# A nanobody against the strands and helices of a YafQ toxin

This site on a bacterial YafQ family toxin, from a type II toxin-antitoxin system, posed a mixed chemical problem. A binder had to meet polar strand backbone while covering helices whose hydrophobic side chains lay among glutamines and lysines.

Target sequence: MRKPSYTTQFQRDLRLQQRRGKDSDKLKQVLTALINEEPLAERHRDHPLKGNFKNRRECHIEPDWLLIYKLDEDKIIFERTGRHSDLFE

Starting nanobody: EVQLVESGGGLVQPGGSLTLSCAASGFSVSDYLMAWYRQAPGKKRELVAFIIYGVFDFYMDSVKGRFTISRDNAKNSVYLQMNSLRAEDTAVYYCAATKADSTFYSWGQGTLVTVSS

Here is the predicted structure of the unmutated complex.
């Protein structure tokens, strides 16, 4: 079981998704699996990021709702969430 | 000085209820991930629930539907309402606060919950 933390930007990102009407229960399901160190279902397309995102992983809550997180020993850090265009453009 | 003080632990019968409190000082509970962990004898300390202010609450599957985390920003406190208690919930319960981008992590002293007939 991983110890959760978050960044200030993740908090802002989440508030934006809530204002957009995104379903928090979908995010909670993914976070539950990640915190419990359980494999995500294939539809979430969980994978490591490359380049400047060392030690970060990305998965899909929905096709255009991403979660970026970092694994650091026994910790999981939720860093970003939102549309691909919000996070990468 | 940063401080977290847990209270409300005690002896309770199976099926009973108990409310734990965590009073914070030196920081605002609304700015941090506030969590409850527990440690049963001979086991590792494990996450029970956490809350991110204005956003999100989370529960371990074994407590989901029985436990509720909440906060009172005016009292700078976090609570764990525990219902339908079971013997397996027997543990020392700890309050924790963390924020990754400030490298902040703080830990309370713990409060003992015993669920026994």
């Amino acid at each position: 079981m991983r110890k959760p933390s978050y960044t200030t930007q993740f908090q802002r990102d989440l508030r934006l998704q809530q204002r957009r009407g995104k379903d928090s229960d979908k995010l909670k399901q993914v976070l539950t699996a990640l915190i419990n160190e359980e494999p995500l279902a294939e539809r979430h397309r969980d994978h490591p990021l490359k380049g400047n995102f060392k030690n970060r992983r990305e998965c899909h809550i929905e096709p255009d709702w991403l979660l970026i997180y970092k694994l650091d020993e026994d910790k999981i850090i939720f860093e970003r969430t939102g549309r691909h265009s919000d996070l990468f453009e | 000085e940063v401080q977290l003080v847990e209270s409300g632990g005690g002896l309770v019968q199976p099926g009973g209820s108990l409310t734990l409190s965590c009073a914070a000082s030196g920081f605002s509970v609304s700015d941090y991930l506030m969590a409850w962990y527990r440690q049963a004898p001979g086991k590792k300390r494990e996450l029970v629930a956490f809350i991110i202010y204005g956003v999100f609450d989370f529960y371990m599957d074994s407590v989901k539907g029985r436990f509720t985390i909440s906060r009172d920003n005016a009292k700078n406190s976090v609570y764990l309402q525990m219902n339908s208690l079971r013997a397996e919930d027997t543990a020392v319960y700890y309050c924790a606060a963390t924020k990754a981008d400030s490298t902040f992590y703080s830990w309370g002293q713990g409060t003992l919950v015993t669920v026994s007939s």

Every structure and binding outcome here was computed, not measured. Numbering runs sequentially along each chain rather than by an antibody scheme. Each mutant was made from the baseline, the best nanobody up to that point.

## The CDR loops across the first strand and helix

Phenylalanine 50 to glutamate with alanine 100 to histidine was predicted to bind far worse than the baseline. Phe50 had covered target Pro4, while Ala100 made backbone hydrogen bonds to target Ser5 and Tyr6. The mutant could not be placed reliably, so buried charge and crowding remained only possible causes.

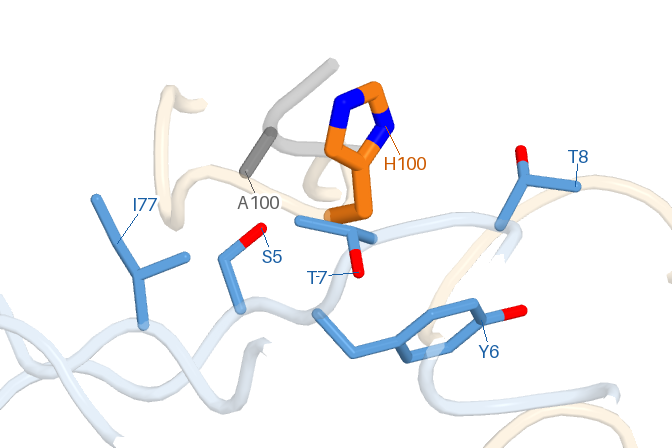
Alanine 100 to histidine, overlaid on the earlier pose near target Ser5 and Tyr6 (old side chain gray, new orange, target blue). Dashes in these pictures mark polar contacts in a single prediction; the text counts only contacts that most of the models share.

For this binder, leucine 33 to histidine with valine 55 to serine greatly hindered predicted binding. In CDR1, His33 hydrogen-bonded to target Gln11 but left Pro4 and Ser5. In CDR2, position 55 lost its bond to target Gln18. The added polarity apparently did not repay the lost packing.

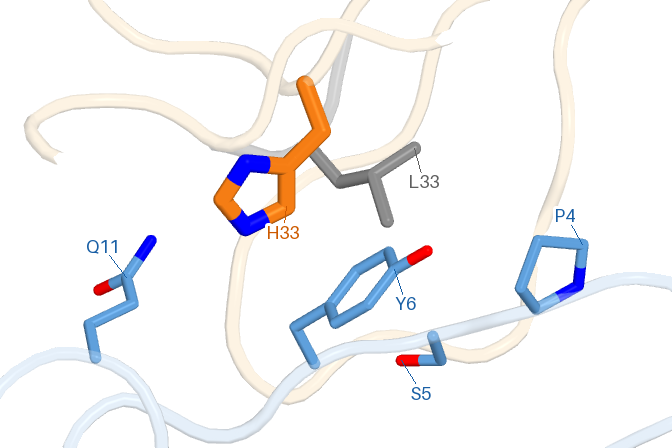
Leucine 33 to histidine, with target Pro4, Tyr6 and Gln11.

The mutant combining valine 55 to isoleucine, lysine 99 to glutamine, alanine 100 to tyrosine and aspartate 101 to threonine lost much of its modelled affinity. Ile55 kept valine's contacts, but CDR3 gave up hydrogen bonds to target Ser5, Tyr6 and Thr8, the likelier cause.

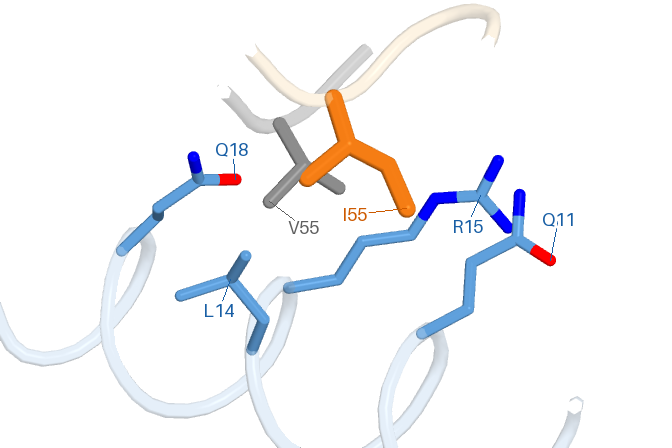
Valine 55 to isoleucine, with target Gln11, Leu14 and Gln18.

Leucine 33 to tyrosine, phenylalanine 50 to methionine, glycine 54 to asparagine and phenylalanine 56 to tryptophan were together expected to give far weaker binding. Positions 33 and 50 left target Pro4, and Trp56 traded target Lys28 and Leu31 for Leu14, Gln18 and Ser24. The nanobody shifted, perhaps to accommodate the bulkier rings.

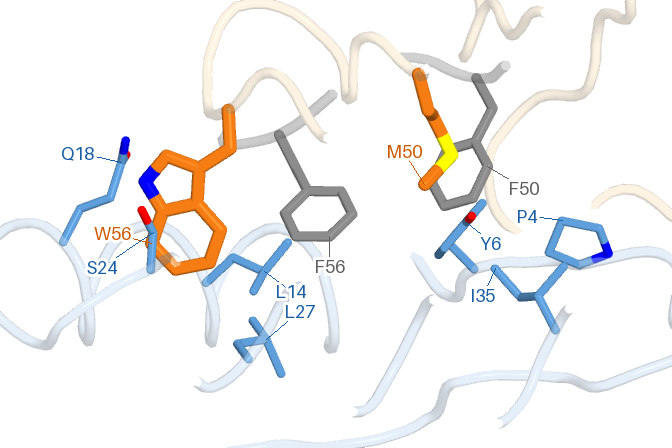
Phenylalanine 56 to tryptophan and phenylalanine 50 to methionine, with target Pro4, Tyr6, Leu14 and Leu27.

With tyrosine 53 to isoleucine and lysine 99 to isoleucine, predicted binding weakened. Position 53 lost its backbone bond to target Gln11. Ile99 rested against target Tyr6, but its hydrocarbon could not replace lysine's hydrogen bond to target Thr8.

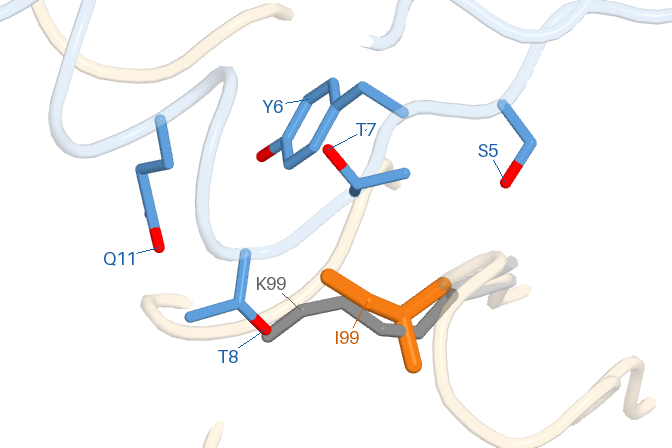
Lysine 99 to isoleucine, with target Tyr6 and Thr8.

## Around target Tyr6

Leucine 33 to isoleucine was examined with aspartate 101 to histidine, and computed binding was greatly diminished. Leu33 had lain along target Pro4 to Tyr6, and Asp101 had bonded to both backbone and side chain of target Thr8. No dependable pose emerged to show which change mattered.

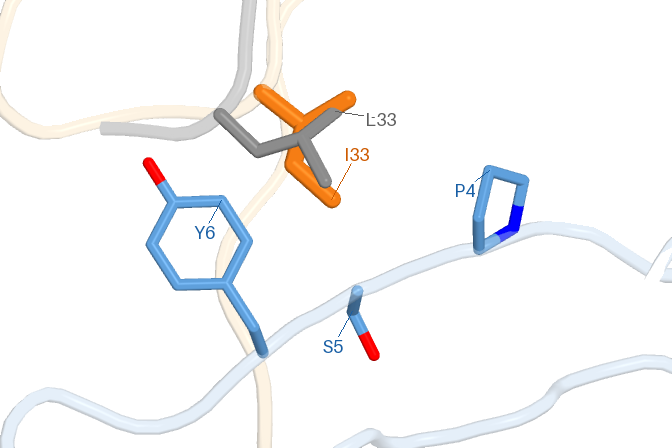
Leucine 33 to isoleucine, with target Pro4, Ser5 and Tyr6.

Against the baseline, tyrosine 32 to phenylalanine, valine 55 to arginine, lysine 99 to asparagine and aspartate 101 to serine gave a far worse prediction. Phe32 gained a backbone bond to target Tyr6, but Arg55 left target Gln11, Leu14 and Gln18. Both shortened CDR3 residues lost their bonds to the side chain of target Thr8, possibly for lack of reach.

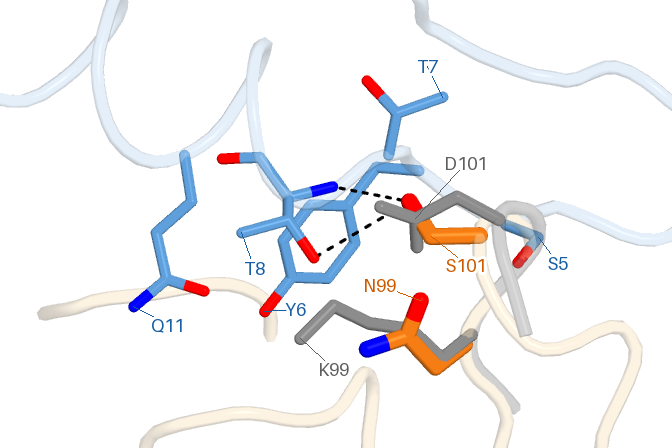
Lysine 99 to asparagine and aspartate 101 to serine, with target Tyr6 and Thr8.

Leucine 33 to methionine with aspartate 57 to threonine helped predicted binding. Met33 kept leucine's packing and added a backbone bond to target Tyr6, suggesting that an unbranched chain fitted the strand better. Thr57 retained the backbone bond to target Lys28 without the salt bridge. In CDR3, backbone pairing with target Tyr6 passed from Ala100 to Asp101. Both mutations entered the baseline.

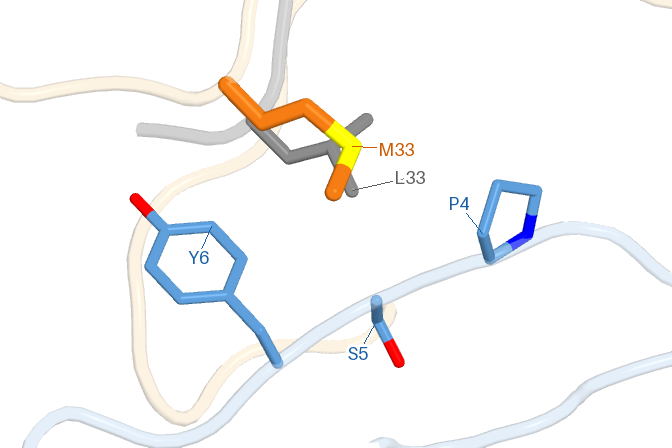
Leucine 33 to methionine, with target Pro4, Ser5 and Tyr6.

## The helix around target Leu31, and CDR3

The mutant carrying phenylalanine 56 to tryptophan, phenylalanine 58 to tyrosine, lysine 99 to phenylalanine and threonine 103 to arginine lost predicted affinity sharply. Both original phenylalanines had covered target Lys28 and Leu31, and Thr103 had met target Lys75 and Ile77. Excess bulk was plausible, but the pose was too uncertain to tell.

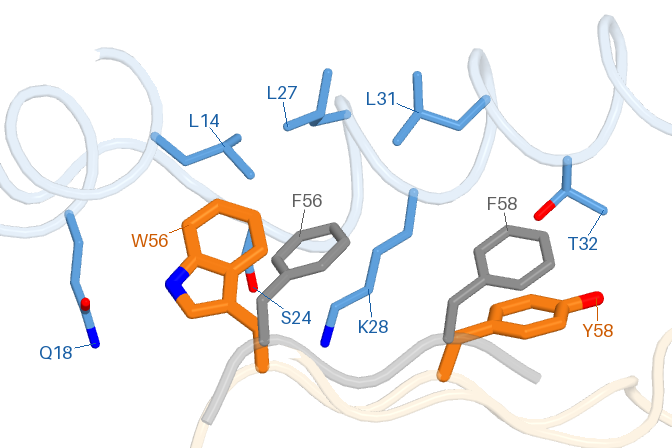
Phenylalanine 56 to tryptophan and phenylalanine 58 to tyrosine, with target Leu27, Lys28 and Leu31.

Far weaker binding was expected from tyrosine 53 to glutamate, phenylalanine 58 to tryptophan, alanine 100 to threonine and aspartate 101 to leucine. Glu53 formed a salt bridge with target Arg15, and Trp58 hydrogen-bonded to target Thr32. These gains seemed outweighed, as Trp58 left target Lys28 and Leu31, and Leu101 made none of aspartate's bonds to target Thr8.

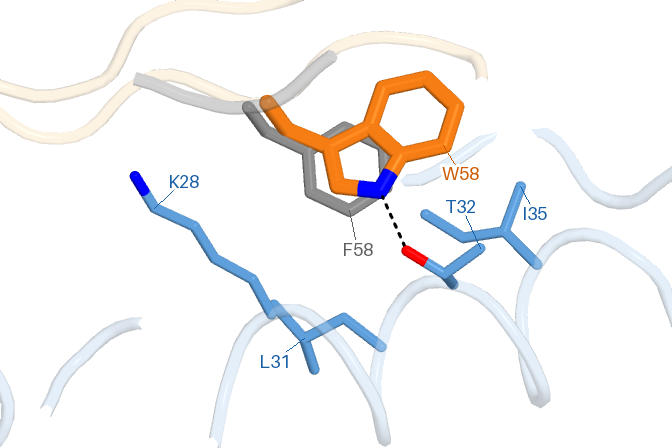
Phenylalanine 58 to tryptophan, with target Leu31, Thr32 and Ile35.

With phenylalanine 56 to alanine, threonine 57 to tryptophan, aspartate 101 to tyrosine and serine 102 to glutamine, modelled binding weakened greatly. Trp57 took over Phe56's hydrophobic patch, but the nanobody moved and Phe58 lost target Lys28 and Leu31. Tyr101 bonded to target Glu79 instead of Tyr6 and Thr8.

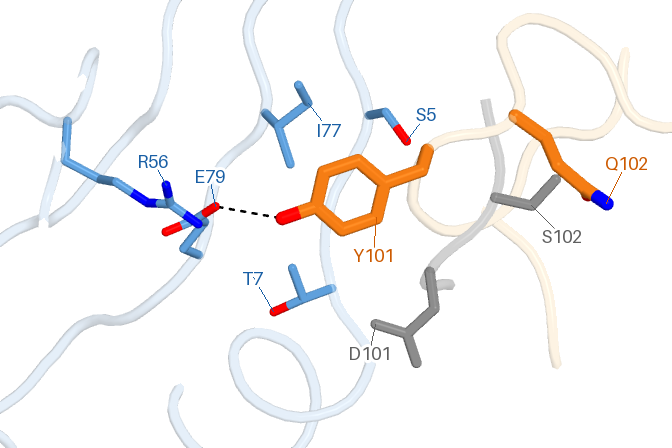
Aspartate 101 to tyrosine and serine 102 to glutamine near target Thr7, Ile77 and Glu79, with the old binder overlaid on the new pose.

## The strand around target Pro4

Threonine 103 to valine was examined with tyrosine 105 to proline, and predicted binding fell steeply. Val103 preserved threonine's contacts. Pro105, lacking the aromatic ring and hydroxyl, lost the packing against target Lys3 and Pro4 and the bond to the latter's backbone, making it the stronger suspect.

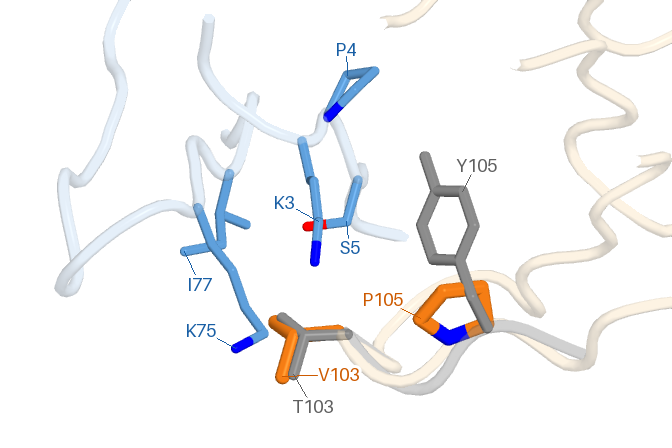
Threonine 103 to valine and tyrosine 105 to proline, with target Lys3, Pro4, Lys75 and Ile77.

Compared with the baseline, tyrosine 32 to arginine with threonine 98 to valine was predicted to bind better. Both positions only grazed the strand before and after, so their contacts did not explain the gain, although framework Met60 newly reached target Ile35. Both mutations were carried forward.

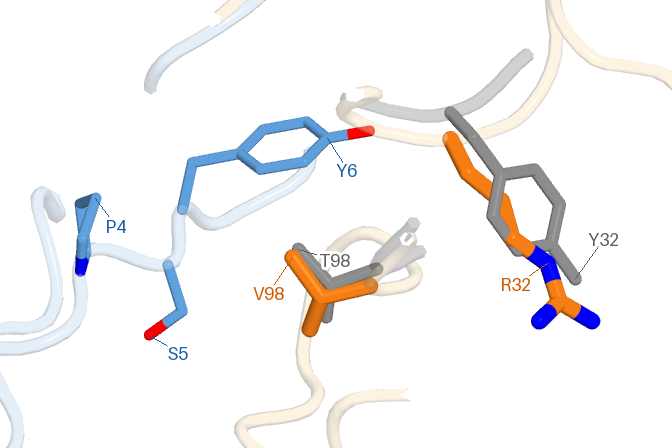
Threonine 98 to valine and tyrosine 32 to arginine, with target Pro4, Ser5 and Tyr6.

## The CDR2 tip and CDR3

For this binder, phenylalanine 50 to valine, tyrosine 53 to phenylalanine, valine 55 to isoleucine and tyrosine 105 to phenylalanine strongly hindered computed binding. Phe53 settled against target Tyr6, Phe10, Gln11 and Leu14, perhaps displacing binder Ile52. Val50 and Phe105 only brushed target Pro4, and the hydrogen bonds from positions 55 and 105 disappeared.

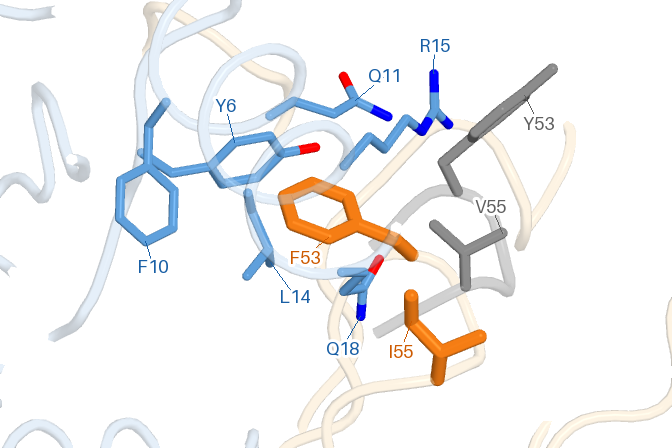
Tyrosine 53 to phenylalanine and valine 55 to isoleucine, with target Tyr6, Gln11, Leu14 and Gln18.

The mutant with tyrosine 53 to glycine, valine 55 to asparagine, phenylalanine 58 to leucine and alanine 100 to proline gained predicted affinity. The amide of Asn55 bonded to target Gln18, Leu58 still covered target Lys28 and Leu31, and Gly53 shed a scarcely engaged ring. Pro100 lost a backbone bond but stayed against target Tyr6, possibly stiffening CDR3. All four joined the baseline, their separate contributions unknown.

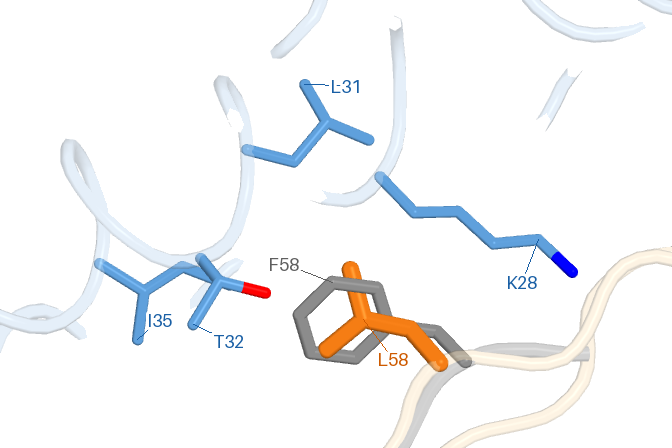
Phenylalanine 58 to leucine, with target Lys28, Leu31, Thr32 and Ile35.

Lysine 99 to tyrosine with proline 100 to tyrosine was expected to bind more weakly than that baseline. Tyr99 found no lasting partner, and although Tyr100 reached target Tyr6 and Thr8, binder Ile52 lost target Gln11. Losing proline's rigidity may have contributed.

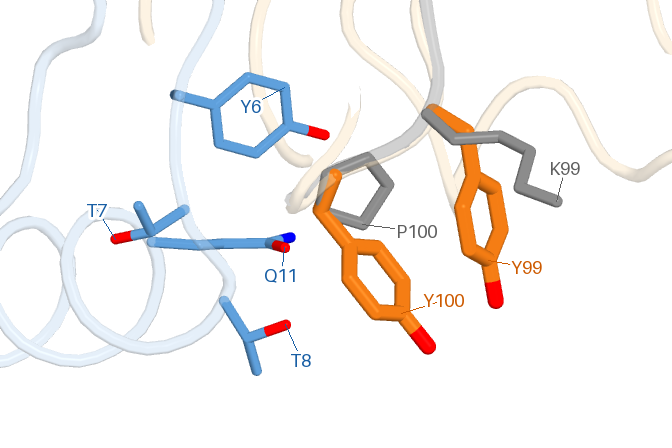
Proline 100 to tyrosine and lysine 99 to tyrosine, with target Tyr6, Thr8 and Gln11.

## The whole interface

The best design carried Arg32, Met33, Gly53, Asn55, Thr57, Leu58, Val98 and Pro100. It was predicted to bind far better than the start, with a confidently modelled interface.

Final nanobody: EVQLVESGGGLVQPGGSLTLSCAASGFSVSDRMMAWYRQAPGKKRELVAFIIGGNFTLYMDSVKGRFTISRDNAKNSVYLQMNSLRAEDTAVYYCAAVKPDSTFYSWGQGTLVTVSS

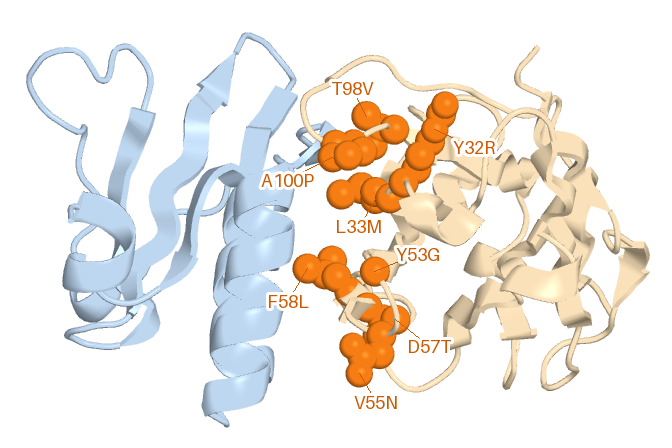
The final complex, with the target pale blue, the binder pale orange and side chains changed from the start as orange spheres.

Along the target's strands, the predictions favored flexible, hydrophobic Met33 over target Pro4 to Tyr6, aromatic Phe50 and Tyr105 against target Pro4, and Ile52 against target Tyr6. In CDR3 they preferred a compact residue at 100 and Asp101 bonding to target Thr8.

On the helices, they favored Phe56 among the target's leucines, a moderately sized hydrophobe at binder position 58, and a hydrogen bond from position 55 to target Gln18. Position 57 bonded to target Lys28 through its backbone and needed no charge.

They disfavored designs with larger rings at binder positions 56 and 58, aromatics at 33 or 100, or replacements for Asp101 or Tyr105, even when new contacts appeared. Because mutations always came in groups, each of these preferences remains an inference.